Editing an antibody Fv against a Tox-REase-7 domain-containing protein

The target was a Tox-REase-7 domain-containing protein from Skermanella stibiiresistens, possibly just one domain of it: MTVSLNKRFGDAFEAAALSAIRSVVKKTRSYSHALRRITYPDARTDTFLAEVKSGAEVTLTPQIAAQLSIAKEEGLLYYLVVNMQTQVAPEVLARISSHAPSGAEGVAKGMVVRFETSSGKFFRY

The starting binder was an antibody Fv with these heavy and light variable domains: VH: EVQLVESGGGLIQPGGSLRLSCAASGLTVGNNLMSWVRQAPGKGLEWVSVIFYNGNTYYADSVKGRFTISRDNSKNTLYLQMNSLRAEDTAVYYCARGYLTLDSWGQGTLVTVSS VL: DIQMTQSPSSLSASVGDRVTITCQASQDIYLFLNWYQQKPGKAPKLLIYDADKLETGVPSRFSGSGSGTDFTFTISSLQPEDIATYYCQQSLSANPTFGQGTRLEIK

Predicted structure:
């Protein structure tokens, strides 16, 4: 069976992006109490969760909703990393931009960032 | 203490234009998601438009192409330019902080579109 | 668009009564539901966000519960100042839609 070339390009983007954010633990099994759902964030540290998406459009999925819930429950920042062409739906952008760790009102919020593989640089969405 | 004060409402004929203003204090318009929400007389609430801190704008389908949300950060003021007004646009228009959750509201300004 | 249906459309109750209003979404919205109070002639006020979280400064007699498609708003002991129309609103989609409202009166 031949694996899709589109899947291989998506996996290469994810690997490059995760290397650039210097994550410590990848795809850790995580549980959202609020949504009662298991998810595997692409990167997790003591301070943040991150999810990497390389598709044409990112919409609000149960996976992203659960990860945001977990970040709030555990006092973590949340980052969504997309490529330079990805369009992020406004409800996703709104939820991530308004996210703050528990008890951290007025502190750093979650962020949507673009990753450019050719330069290894991140840009704000 | 957050305060939002709308102005610019009035009586206009169909096809006309109005610009609503929302003067803010106690928050910085440019650092927040800011929305317009309307309520037709005796009816429920309808979200109209949002502007994001990064300048991105989004609209309800019913007003897309006719209404434009904007802001002037130096005046801490939100605007709604309403063109090609229709009778169904008759409503009290509220300025609000937020988008999916609207946690501060002005007292509204009435727009009446009638022949 | 996600349709939000409230029940009942109107309600009369006595001071001190427990009041319950329900809201049903046309699809799964997880916990992404807000409740607003609108007193006559006034702007709406956020009471509850994310189904069950009380906004700052809102009295503890107000509460919310539910997930998925079925949500409940409760006033544990009705006060005279609670005369208002109450709206649910889904916060899941790009077009945040409101229920038709429930008008609450004191007997």
């Amino acid at each position: 069976m031949t694996v899709s070339l589109n899947k291989r390009f998506g996996d290469a983007f994810e690997a490059a992006a995760l290397s650039a954010i210097r994550s410590v633990v990848k795809k850790t099994r995580s549980y959202s109490h609020a949504l009662r759902r298991i998810t595997y964030p692409d990167a997790r540290t003591d301070t943040f969760l991150a999810e990497v998406k390389s598709g044409a459009e990112v919409t609000l999925t149960p996976q992203i909703a659960a990860q945001l819930s977990i970040a709030k429950e555990e006092g973590l920042l949340y980052y969504l990393v997309v490529n330079m062409q990805t369009q992020v739906a406004p409800e996703v952008l709104a939820r991530i931009s308004s996210h703050a760790p528990s008890g951290a009102e007025g502190v750093a919020k979650g962020m949507v960032v673009r990753f450019e593989t050719s330069s290894g640089k991140f840009f704000r969405y | 203490e957050v305060q939002l004060v709308e102005s610019g409402g009035g009586l206009i004929q169909p096809g006309g234009s109005l610009r609503l203003s929302c003067a803010a204090s106690g928050l910085t318009v440019g650092n927040n998601l800011m929305s317009w929400v309307r309520q037709a007389p005796g009816k429920g609430l309808e979200w109209v438009s949002v502007i994001f801190y990064n300048g991105n704008t989004y609209y309800a389908d019913s007003v897309k192409g006719r209404f434009t949300i904007s802001r002037d950060n130096s005046k801490n003021t939100l605007y709604l330019q309403m063109n090609s007004l229709r009778a169904e646009d008759t409503a009290v228009y509220y300025c609000a902080r937020g988008y999916l959750t609207l946690d501060s509201w002005g007292q509204g300004t009435l727009v009446t579109v009638s022949s | 668009d996600i349709q939000m249906t409230q029940s009942p459309s109107s309600l009369s109750a006595s001071v001190g009564d427990r009041v319950t209003i329900t809201c049903q979404a046309s699809q799964d919205i997880y916990l992404f539901l807000n409740w607003y109070q609108q007193k006559p002639g006034k702007a709406p006020k956020l009471l509850i966000y994310d189904a069950d979280k009380l906004e700052t400064g809102v009295p503890s007699r107000f509460s919310g519960s539910g997930s998925g498609t079925d949500f409940t708003f409760t006033i544990s002991s009705l006060q005279p100042e609670d005369i208002a129309t109450y709206y649910c609103q889904q916060s899941l989609s790009a077009n945040p839609t409101f229920g038709q409202g429930t008008r609450l009166e004191i007997k």

In the starting model, heavy F52, Y58, Y99 and L100 gathered around the target helix that includes P90 through R95, and light S91 hydrogen-bonded to target R95. The first light-chain loop, CDR-L1, covered a neighbouring patch that included target A34, L35, P62 and A65. Numbering runs sequentially along each chain and follows no antibody scheme. All structures and outcomes here were computed, not measured.

The first candidate was heavy N54S, at a CDR-H2 asparagine that hydrogen-bonded to the backbone of target Y125. Relative to the starting design, predicted binding deteriorated, and the edit was dropped. Serine found no lasting contact and the binder shifted, bringing light Y30 against target A65. The shorter side chain probably could not reach the target backbone.

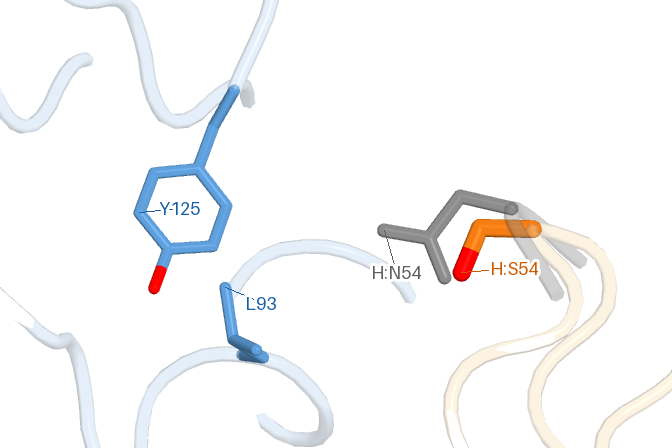
Heavy N54S near target L93 and Y125, with the old side chain in gray, the new one in orange and target residues in blue. In every panel, a dashed line is a polar contact in that particular model; the description keeps to bonds found in a majority of the models.

Next came heavy F52L with light F32V. Heavy F52 rested on target P90, L93 and A94, and light F32 on target A65 and R95. The predicted binding outcome, again compared with the start, was a large loss. The variant could not be placed reliably on the target. Trading broad rings for smaller side chains may have left both patches underfilled, though the two effects could not be separated.

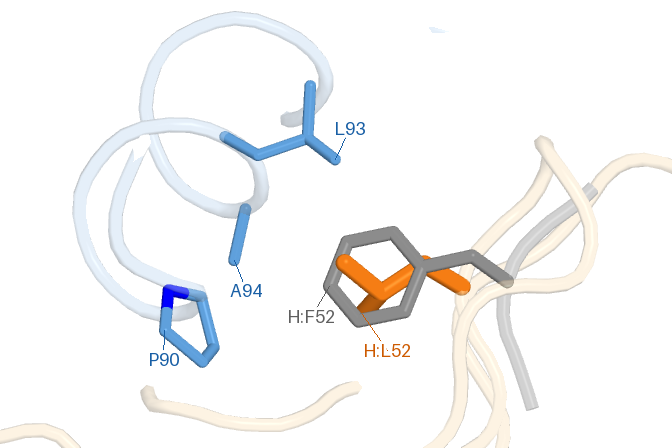
Heavy F52L with target P90, L93 and A94.

Heavy Y53N/N54V/Y99K changed CDR-H2 and CDR-H3 together. Heavy Y53 lay against target S97 and hydrogen-bonded to it, heavy N54 bonded to the target Y125 backbone, and heavy Y99 covered target P90 and A94. With these edits introduced, predicted affinity fell sharply, so the starting design stayed. No dependable complex emerged. Lost hydrogen bonds and a charged lysine facing a nonpolar surface were both plausible causes.

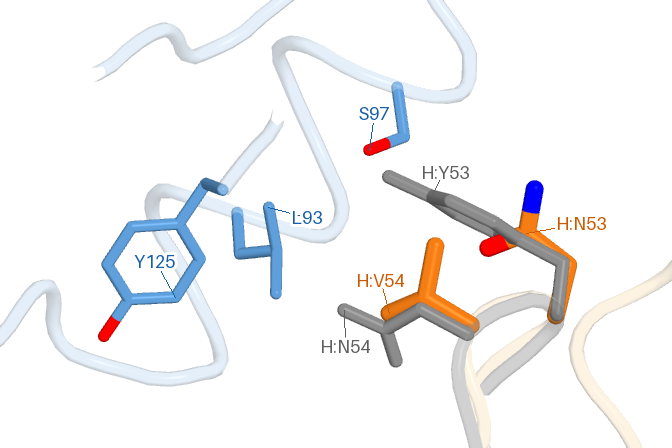
Heavy Y53N/N54V laid onto the earlier design's pose, with target L93, S97 and Y125.

Light F32Y added a hydroxyl to the ring lying on target A65 and R95. When it was applied, the hold on the target was predicted to strengthen, and this became the best design so far. Tyrosine kept both partners and also reached target L60, while light Y30 settled against target A65. The likely benefit was a little more reach with no sacrifice of ring packing, since no new hydrogen bond appeared.

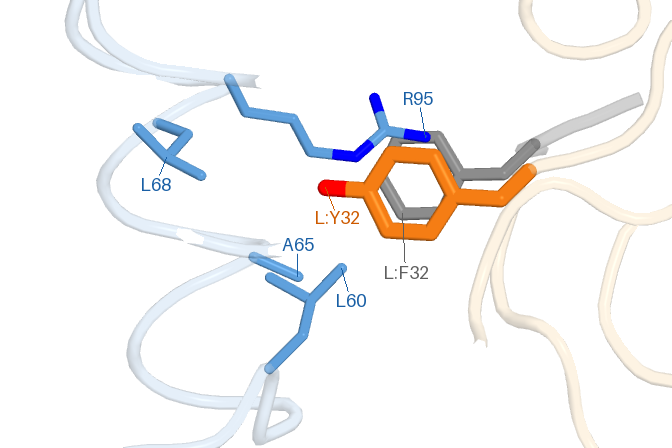
Light F32Y with target L60, A65, L68 and R95.

On that background, heavy F52P/Y53F was combined with light S91W. Heavy F52 sat on target P90, L93 and A94, heavy Y53 now only grazed target S97, and light S91 hydrogen-bonded to target R95 through both backbone and side chain. Next to the best design so far, this variant was predicted to bind far worse and was discarded. Its placement was too uncertain to read contacts from. Proline removed a packing ring and tryptophan put bulk where a small hydroxyl had bonded, so either could have been responsible.

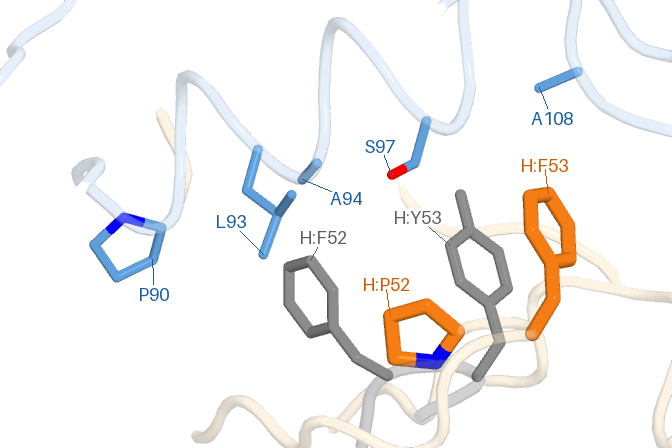
Heavy F52P/Y53F with target P90, L93, A94, S97 and A108.

Another candidate joined heavy Y53P/T101S to light E55H. Heavy Y53 brushed target S97, heavy T101 brushed target E105, and light E55 in CDR-L2 held its negative charge close to that same glutamate. Relative to the best design so far, predicted binding improved, and all three edits were carried forward.

Light H55 now hydrogen-bonded to target E105, heavy P53 lightly touched target H99, and heavy S101 had no stable partner. Elsewhere, heavy L33 met target A100 and light Y30 bonded to the backbone of target L60. Replacing charge repulsion with a hydrogen bond was an appealing explanation, but the proline may also have reshaped its loop, and no edit was tested alone.

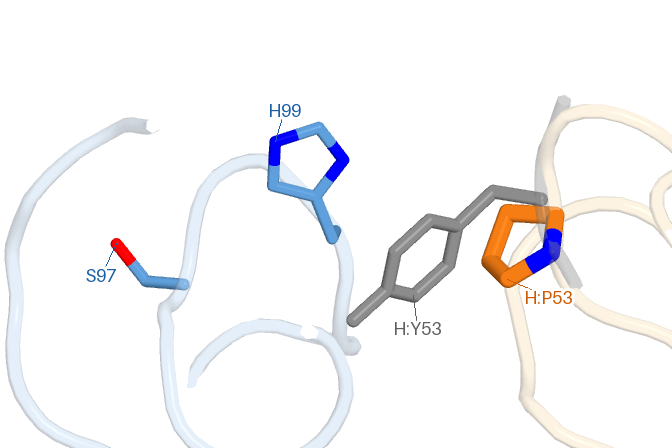
Heavy Y53P with target S97 and H99.

Heavy Y99F with light H55Q altered the ring on target P90 and A94 and the histidine bonded to target E105. The computed binding outcome, against the best design so far, was a large loss, and neither edit was kept. Phenylalanine retained both contacts, but glutamine lost the bond and only skimmed target A104. Light Y30 also let go of target T61 and the L60 backbone. The missing hydroxyl, the missing histidine or their combination could have mattered.

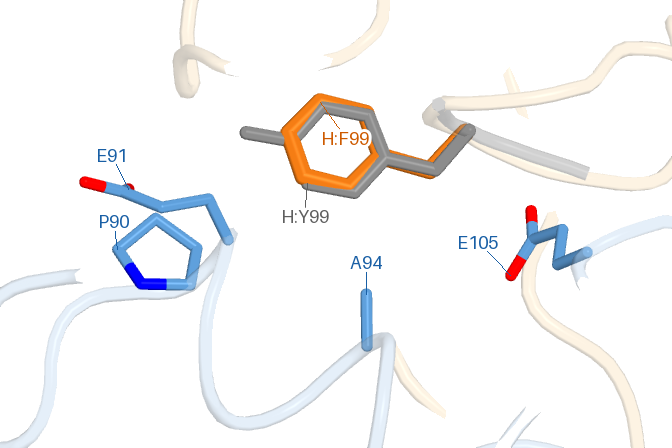
Heavy Y99F with target P90, E91, A94 and E105.

Light Y32S put serine in place of the ring spanning target L60, A65 and R95. With it introduced, modelled affinity fell, so tyrosine stayed. Serine hydrogen-bonded to target R95, and light D50 gained a salt bridge to target K72. However, the ring's packing was gone, and light Y30 lost its contacts with target L60, T61 and A65. Filling this space apparently counted for more than the new polar interactions.

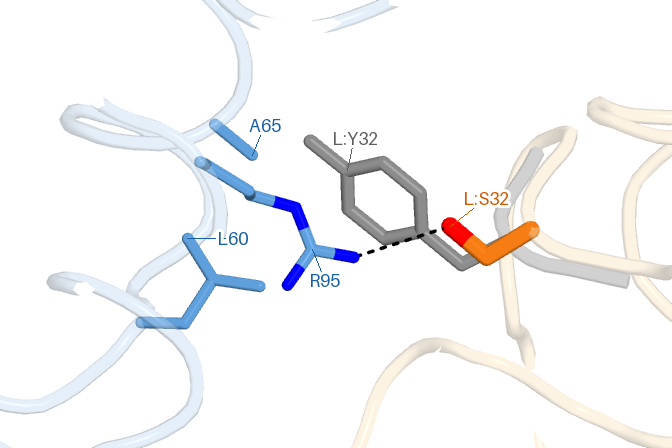
Light Y32S with target L60, A65 and R95.

Heavy D103T was then tried with light D28E/A94G. Heavy D103 sat near the like-charged target E105, light D28 had no regular contact, and light A94 just reached target P90 and E91. When these edits were applied, binding was predicted to remain about the same, and they were not adopted.

Heavy T103 grazed target E105, light E28 remained free, and the light G94 backbone bonded to target E91. Heavy R97 gained a bond to the target S102 backbone, while light Y30 came away from target L60, T61 and A65. The gains and losses may simply have cancelled.

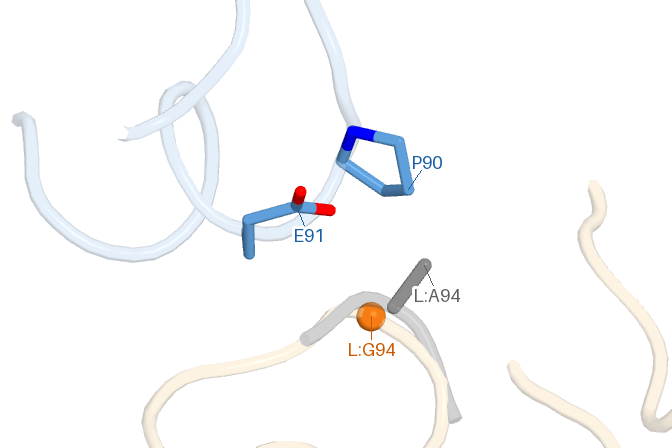
Light A94G with target P90 and E91.

Heavy N32S/Y99F paired a CDR-H1 position that had no persistent contact with the tyrosine on target P90 and A94. Next to the best design so far, this variant was expected to bind worse and was set aside. Heavy S32 was still unengaged, and heavy F99 kept only target P90. Light D50 formed a salt bridge with target K72, but light Y30 lost target L60 and T61. Suspicion fell on heavy Y99F, shared by two losing candidates, although its hydroxyl had shown no bond to the target that would explain this.

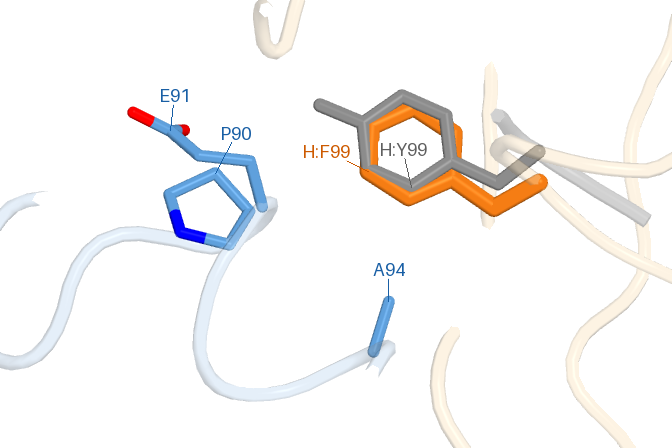
Heavy Y99F with target P90, E91 and A94.

Light Y30L/L31I changed adjacent CDR-L1 residues. Light Y30 bonded to the target L60 backbone and lay across target T61, P62 and A65, while light L31 touched target A34 and L35. Relative to the best design so far, computed binding improved, and both edits were kept. Light L30 rested only on target P62, and light I31 only on target L35, so the contacts did not explain the gain. Compact aliphatic side chains may have fitted this largely nonpolar patch with less strain.

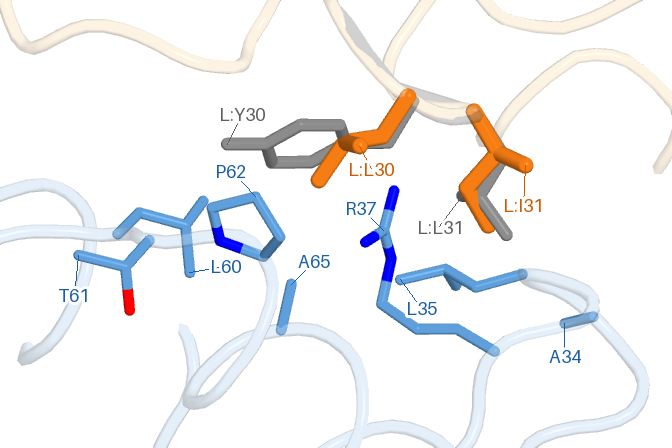
Light Y30L/L31I with target A34, L35, R37, L60, T61, P62 and A65.

Heavy Y99M exchanged the ring over target P90 and A94 for a flexible, nonpolar side chain. The predicted binding outcome, compared with the updated best design, was a loss, and the edit was rejected. Methionine held target P90 but not A94, although heavy L100 picked up target R95. Taken with the phenylalanine and lysine candidates, this suggested that the position preferred the whole tyrosine, both ring and hydroxyl.

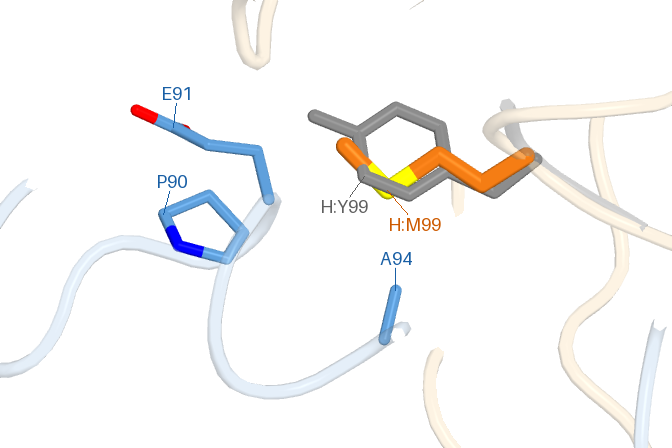
Heavy Y99M with target P90, E91 and A94.

In light K53N/H55Q/L92F, the original lysine had no steady partner, the histidine bonded to target E105, and the leucine in CDR-L3 leaned on target L60. With these edits introduced, predicted affinity held roughly steady, and the best design so far was unchanged. Light F92 still met target L60, while light N53 and Q55 made no lasting contact. The bond to target E105 therefore looked dispensable here, unless another edit compensated for it.

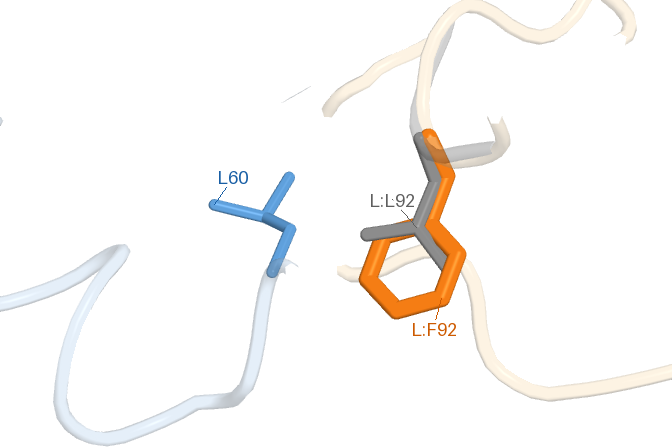
Light L92F with target L60.

Heavy G30S was combined with light I31D/H55Q. Heavy G30 had no consistent contact, light I31 lay on target L35, and light H55 bonded to target E105. When these edits were applied, binding was predicted to weaken, and none was retained. Heavy S30 and light Q55 were unengaged, and light D31 remained against target L35. Heavy L100 gained contact with target R95, heavy D103 bonded to the target A104 backbone, and light L30 reached target L35. Pressing a carboxylate against a leucine was a plausible cost, though it could not be separated from the other edits.

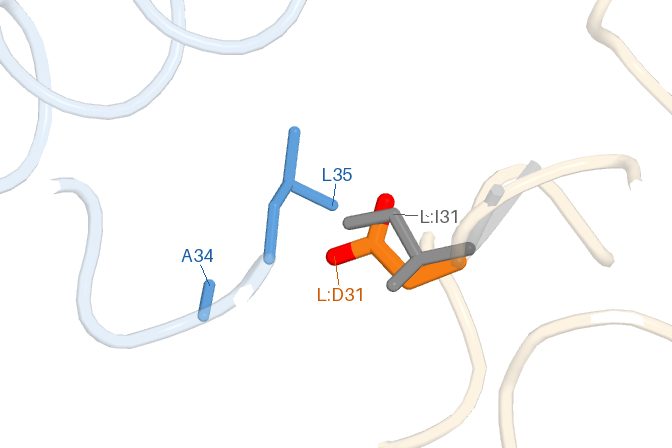
Light I31D with target A34 and L35.

The best design overall carried heavy Y53P/T101S and light Y30L/L31I/F32Y/E55H, and it was predicted to bind far better than the start, in a confidently modelled complex. Its sequence was: VH: EVQLVESGGGLIQPGGSLRLSCAASGLTVGNNLMSWVRQAPGKGLEWVSVIFPNGNTYYADSVKGRFTISRDNSKNTLYLQMNSLRAEDTAVYYCARGYLSLDSWGQGTLVTVSS VL: DIQMTQSPSSLSASVGDRVTITCQASQDILIYLNWYQQKPGKAPKLLIYDADKLHTGVPSRFSGSGSGTDFTFTISSLQPEDIATYYCQQSLSANPTFGQGTRLEIK

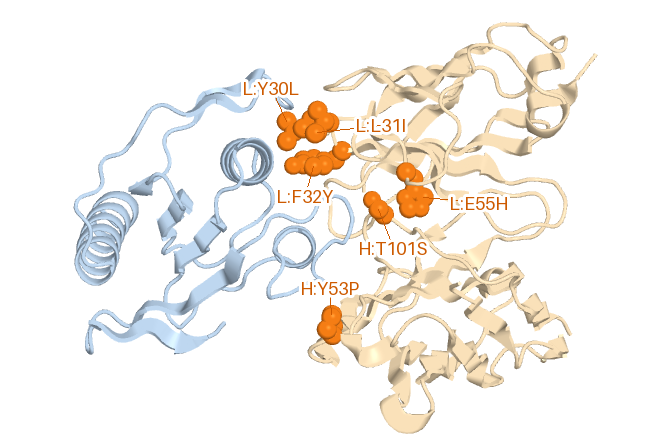
The whole final complex, with the target in pale blue, the binder in pale orange and side chains that differ from the start as orange spheres.

For this target, the predictions favored aromatic and nonpolar cover over target P90, L93 and A94, supplied by heavy F52, Y58, Y99 and L100. On the light chain they favored tyrosine at 32, spanning target L60, A65 and R95, alongside a small serine at 91 that hydrogen-bonded to target R95. Leucine and isoleucine were preferred as a pair at light 30 and 31, and either leucine or phenylalanine at light 92 could cover target L60. Histidine at light 55, facing target E105, was favored as part of a set with heavy P53 and S101, though its hydrogen bond was not clearly essential.

The predictions argued against replacing heavy Y99, shrinking light Y32 or shortening heavy N54 to serine. Less certainly, because the edits came in groups, they also disfavored removing the heavy F52 ring, adding bulk at light 91, and placing acidic residues at light 31 or 55. Extra polar contacts did not reliably help, particularly when they came at the expense of packing.